How does a protein grip a surface crowded with positive charge? The target here, the ribonuclease P protein component from Scrofimicrobium canadense, presents an arginine-rich helix beside a patch of hydrophobic side chains. Charged groups are costly to pull out of water, so whatever covers them must offer something in return.

The target sequence is: MLSRLNRMVDGQDFGRSMRCGVKCGNGLLTIAIAVPDEGAAISVSPLVGFTISKREIPLAVDRNRVKRRLRHLMRERLDRLPSGSKVVVLARSRASSASYTCLAKAVDELLGRAIEKLGDK

The starting design, a helical minibinder of 94 residues, is: DLEELLREFEELAKEFKEFAKNEEFRDPKENYLVMEAYEMIEDVDDVMEDLKKKKRKSKDSKAVRKAEKAAKENIKEYIKSMKEVIRELKKRHQ

Structures and changes in binding alike are computed here, not measured in the lab. The binder faces the target with its second and third helices. Every mutation is in the binder, and each variant is compared with its parent, the best design so far.

What happens when Lys29Ala, Tyr32Leu and Glu42Lys enter the second helix together? Binding is predicted to weaken greatly, and the parent stays. In the parent, Lys29 rests against target Arg75, Tyr32 nestles among target Val48, Arg71, Met74, Arg75 and Leu78, and Glu42 pairs with target Arg7. The variant cannot be placed reliably. Losing the ring and reversing a charge are both plausible costs, but they cannot be separated.

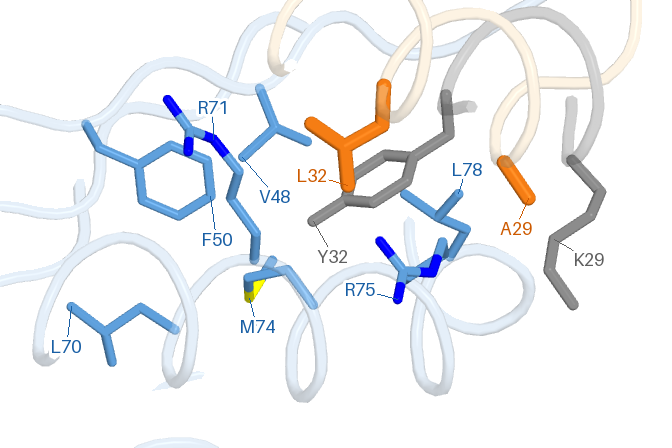
Tyr32Leu and Lys29Ala near target Val48, Met74 and Arg75, with old side chains gray, new ones orange and target residues blue. These views use one predicted model apiece and draw its polar contacts as dashes; the description keeps to bonds found in a majority of the models.

What about Glu42Gln alone? The predicted effect is positive, and this variant becomes the parent. Neutral glutamine gives up the salt bridge to target Arg7 and finds no steady partner. Elsewhere, binder Val47 gains contact with target Ala60, and binder Tyr78 hydrogen-bonds to the backbone of target Asn64, so the binder may be settling better against the helix.

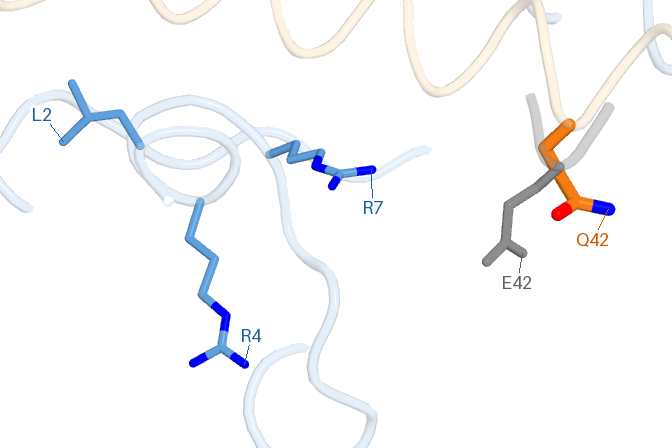
Glu42Gln with target Leu2, Arg4 and Arg7.

How does Asn74Ser, in the third helix, fare? It is predicted to weaken binding and is dropped. Asparagine hydrogen-bonds to target Asn64 and the backbone of target Val61, whereas serine, probably too short for those bonds, merely leans on Val61. The contacts just gained by binder Val47 and Tyr78 also disappear.

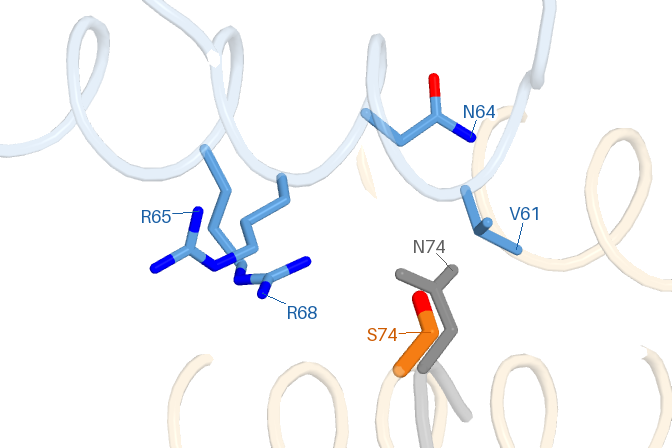
Asn74Ser with target Val61, Asn64 and Arg68.

What if Asp46Val, Asn74Asp and Glu77Arg are combined? A much weaker binder is expected, with no dependable pose, so the parent stands. Asp46 only grazes target Ala60, but Asn74 supplies hydrogen bonds and Glu77 lies against target Arg68. Aspartate lacks asparagine's donor group, and a new arginine could repel Arg68.

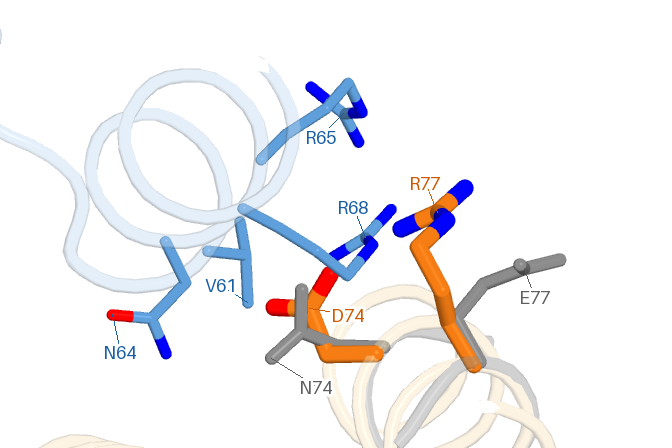
Asn74Asp and Glu77Arg, overlaid on the parent's pose, with target Val61, Asn64 and Arg68.

What does Glu39Gly do in the second helix? Its predicted effect is strongly negative, and it is not kept. Glutamate forms a salt bridge with target Arg71; with glycine, the binder sits differently and this position just brushes target Arg68. In this parent, the bridge may help fix the orientation.

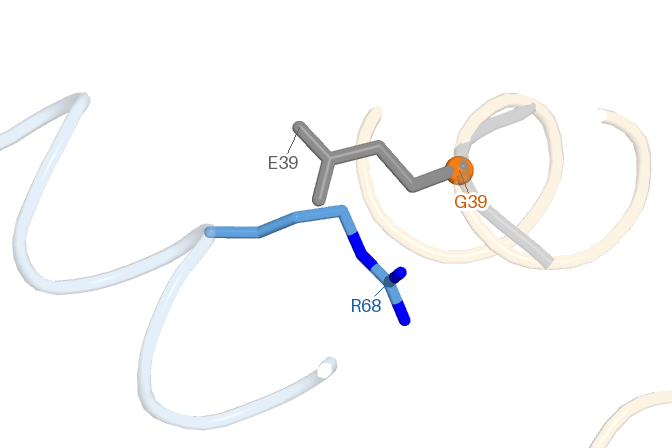
Glu39Gly with target Arg68, the parent overlaid on the variant's pose.

How do two larger side chains, Tyr32Trp and Val47Ile, compare? They are predicted to weaken binding sharply and are discarded. Tyr32 fills the hydrophobic patch and hydrogen-bonds to the backbone of target Arg71, while Val47 meets target Ala60 and Val61. Either replacement might crowd its site, though there is no trustworthy pose to check.

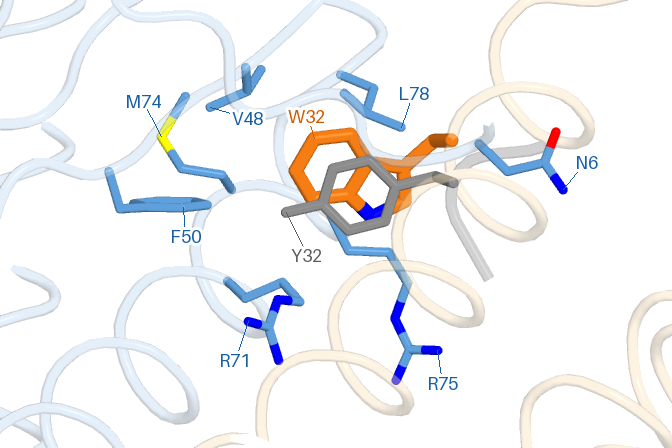
Tyr32Trp with target Val48, Phe50, Met74 and Leu78.

What follows from Tyr38Phe, Val47Ser and Tyr78Asp? This variant is expected to be a stronger binder, and all three carry forward. Tyr78 lies against target Asn64 and Arg68, whereas Asp78 forms a salt bridge with Arg68. Phe38 has no steady contact, and Ser47 only skims the target. Binder Asp50 also gains a bridge to target Arg63, and binder Asn74 moves a hydrogen bond from target Asn64 to Arg68. Better charge pairing is a likely explanation, although no mutation is tested alone.

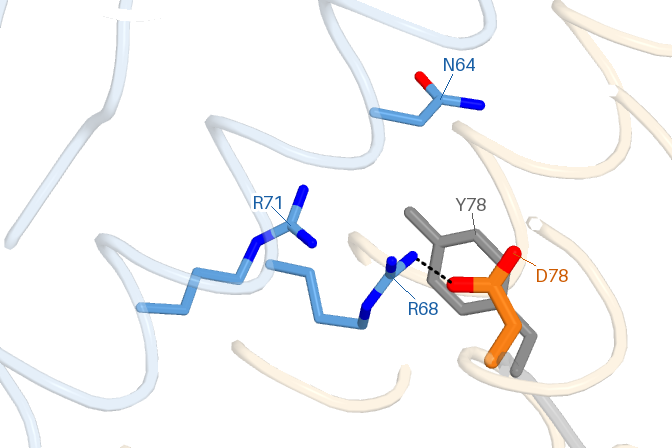
Tyr78Asp with target Asn64, Arg68 and Arg71.

Where do Glu39Leu and Ser81Thr take this new parent? Predicted binding falls steeply, and neither is retained. Leucine cannot reproduce the salt bridge to target Arg71, and threonine adds a branch where serine barely reaches target Arg68. With no reliable placement, the cause stays uncertain.

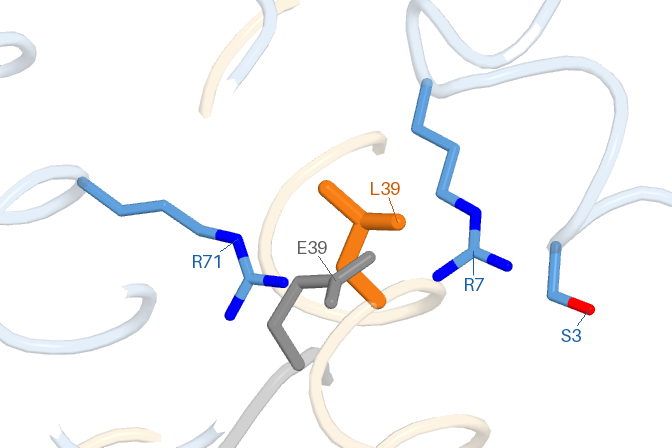
Glu39Leu with target Ser3, Arg7 and Arg71.

And Glu36Phe, Asp43Gly and Ser81Ala? The predicted effect is large and negative, leaving the parent in place. Glu36 pairs with target Arg75, and Asp43 with target Lys67 and Arg71. The variant has no convincing pose, but removing both acids presumably leaves much of the basic helix without partners.

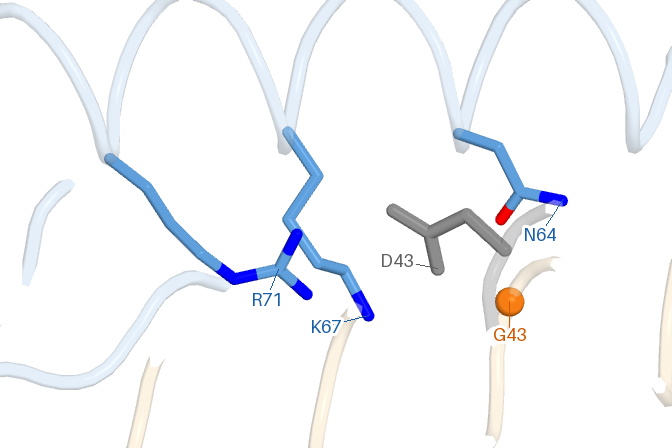
Asp43Gly with target Asn64, Lys67 and Arg71.

What comes of Asn31Arg with Glu39Phe? Predicted binding is about unchanged, so the parent stays. Asn31 hydrogen-bonds to target Ser45, which arginine only brushes. Phenylalanine trades the bridge to target Arg71 for contact with target Val9, and that hydrophobic contact may offset the polar losses.

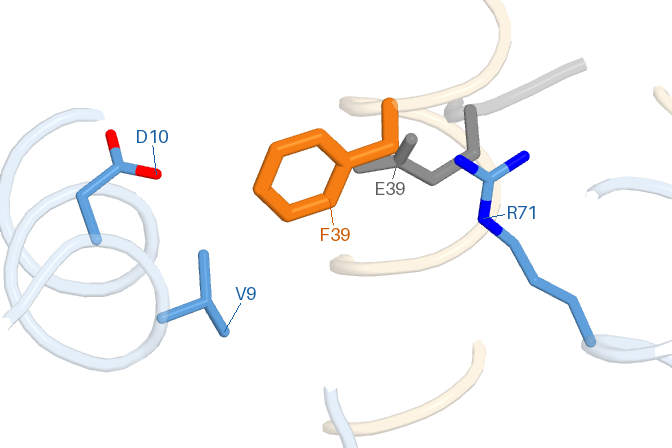
Glu39Phe with target Val9, Asp10 and Arg71.

How do Pro28Ala, Met35Pro and Glu77Val act together? They are predicted to weaken binding greatly, and the parent is kept. Pro28 rests on target Ser45, Met35 skims target Val48 and Phe50, and Glu77 lies against target Arg68. Proline lacks the backbone hydrogen-bond donor a helix needs, so at position 35 it may distort the second helix, though the variant's placement is too uncertain to show this.

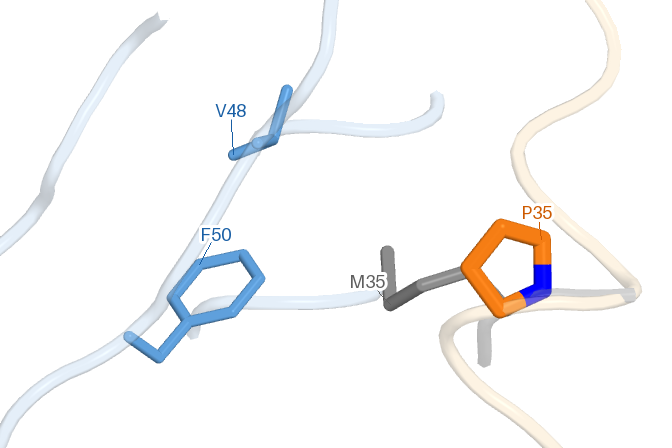
Met35Pro, overlaid on the parent's pose, with target Val48 and Phe50.

What does Glu39Gly do in the present parent? This time the predicted effect is roughly neutral, and the mutation is not adopted. Glycine hardly touches target Arg71, and binder Asp50 loses its bridge to target Arg63. Perhaps binder Asp78 now helps hold the orientation. The cost of a mutation evidently depends on the rest of the design.

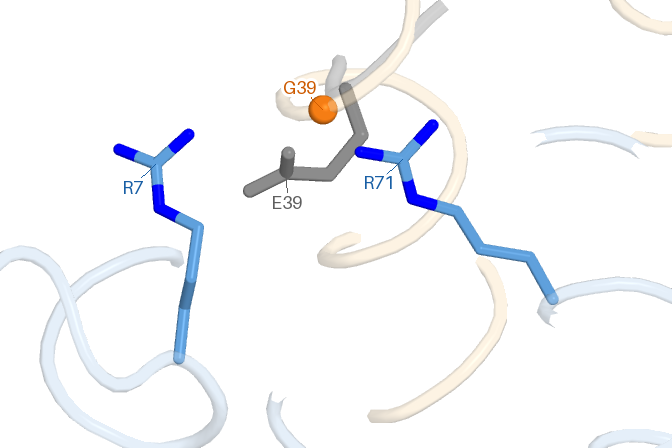
Glu39Gly with target Arg7 and Arg71.

How does Met40Tyr fare alongside Asn74Ser? The pair is predicted to strengthen binding and gives the new parent. Methionine scarcely reaches target Arg71, while tyrosine lies against both target Arg68 and Arg71, as aromatic rings often do with arginines. Ser74 keeps contact with target Val61 but loses asparagine's hydrogen bond to Arg68, and binder Asp50 switches from target Arg63 to the backbone of Ala60. The ring is an attractive explanation, but neither mutation is isolated in this parent.

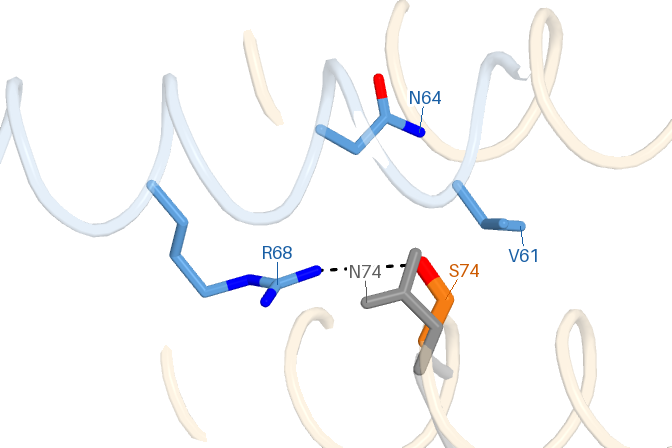
Asn74Ser with target Val61, Asn64 and Arg68, the earlier binder overlaid on the variant's pose.

What about Gln42Ser? No real change in binding is predicted, and glutamine stays. Neither side chain holds a steady contact with the target, which probably explains why these two neutral residues are interchangeable.

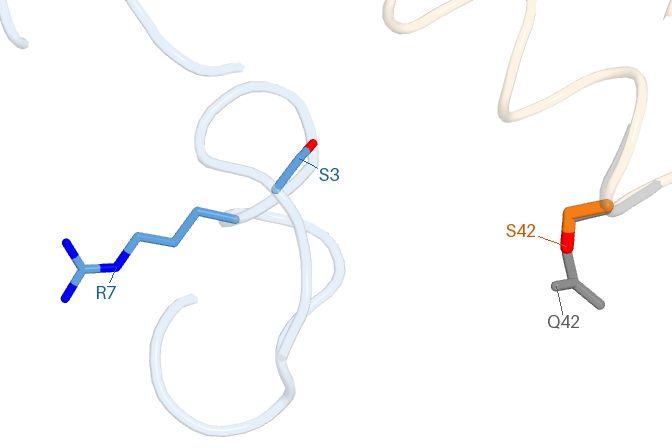
Gln42Ser with target Ser3 and Arg7.

What happens with Tyr32Asn and Glu39Val? The variant is expected to bind far more weakly and is set aside. Small, polar asparagine is unlikely to cover target Val48, Phe50, Met74 and Leu78 as the ring does, and valine cannot pair with target Arg71. No reliable pose emerges to confirm either reason.

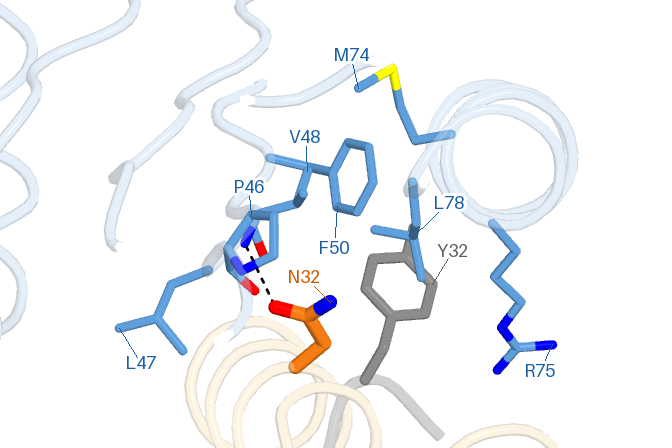
Tyr32Asn with target Val48, Phe50, Met74 and Leu78.

How does the site respond to Glu39Arg, Ala70Val and Ala71Lys? Together they are predicted to weaken binding greatly, and none is kept. Arginine puts a positive charge where glutamate pairs with target Arg71, and both alanines, which lightly touch target Val61, become bulkier. Repulsion or crowding could be responsible, but the placement is uncertain.

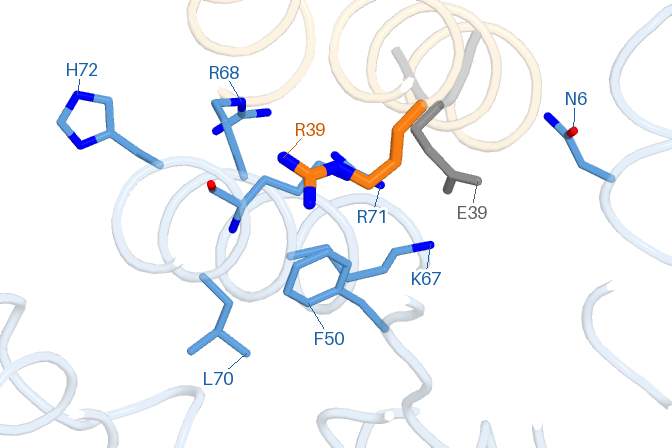
Glu39Arg, overlaid on the parent's pose, with target Lys67, Arg68 and Arg71.

What if Glu39Phe is paired with the reversion Ser74Asn? The predicted effect is strongly negative, and the parent remains. Phenylalanine removes the acid facing target Arg71, and asparagine enlarges the side chain beside target Val61. Yet these residues are tolerated together in an earlier variant, and without a credible pose the contacts do not explain the difference.

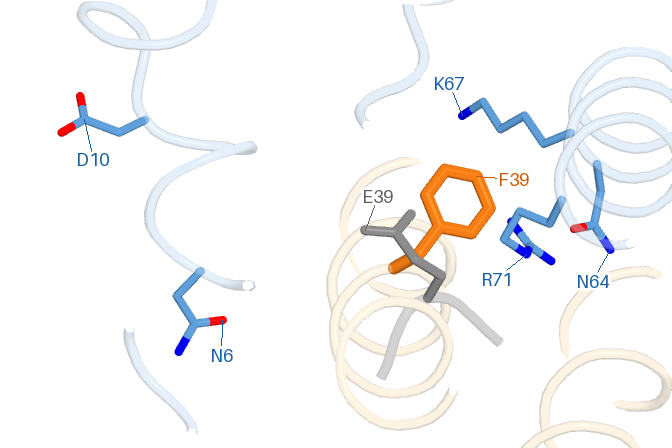
Glu39Phe with target Asn6, Lys67 and Arg71.

What do Tyr32Phe and Ser81Ala, each removing a hydroxyl, do? Binding is expected to stay about the same, so the parent is retained. Phenylalanine loses the hydrogen bond to the backbone of target Arg71 but keeps the same packing partners, and alanine grazes target Arg68 as serine does. The ring appears to matter more than its hydroxyl.

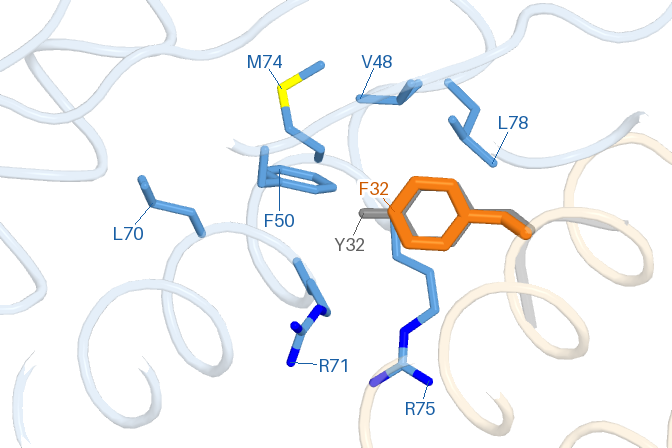
Tyr32Phe with target Val48, Phe50, Arg71 and Met74.

The best design overall therefore carries Tyr38Phe, Met40Tyr, Glu42Gln, Val47Ser, Asn74Ser and Tyr78Asp. It is predicted to bind far more strongly than the starting design, through a confidently modelled interface.

Its sequence is: DLEELLREFEELAKEFKEFAKNEEFRDPKENYLVMEAFEYIQDVDDSMEDLKKKKRKSKDSKAVRKAEKAAKESIKEDIKSMKEVIRELKKRHQ

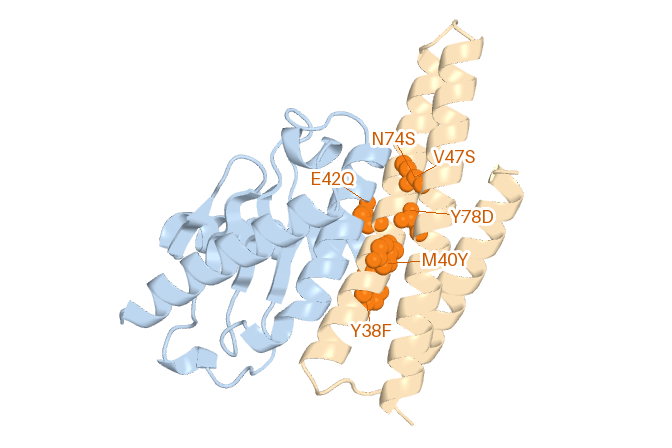
The final complex, with the target pale blue, the binder pale orange and side chains that differ from the start as orange spheres.

What, then, does this target want? The predictions favor tyrosine or phenylalanine at binder position 32, seated among target Val48, Phe50, Met74 and Leu78. They favor acids along the basic helix: binder Glu36 and Glu84 for target Arg75, binder Asp43 for target Lys67 and Arg71, and binder Asp78 for target Arg68. The best design also lays Tyr40 against target Arg68 and Arg71, with a small Ser74 beside target Val61. Glutamate is the safest choice at binder position 39, though one parent can spare it, and position 42 does well with a neutral polar residue.

The predictions argue against leucine, asparagine or tryptophan at binder position 32, positive charges at 39 or 77, stripping the central acids, and proline at 35 within the second helix. Each of these warnings comes from combined mutations, so it applies most firmly to the combination tested.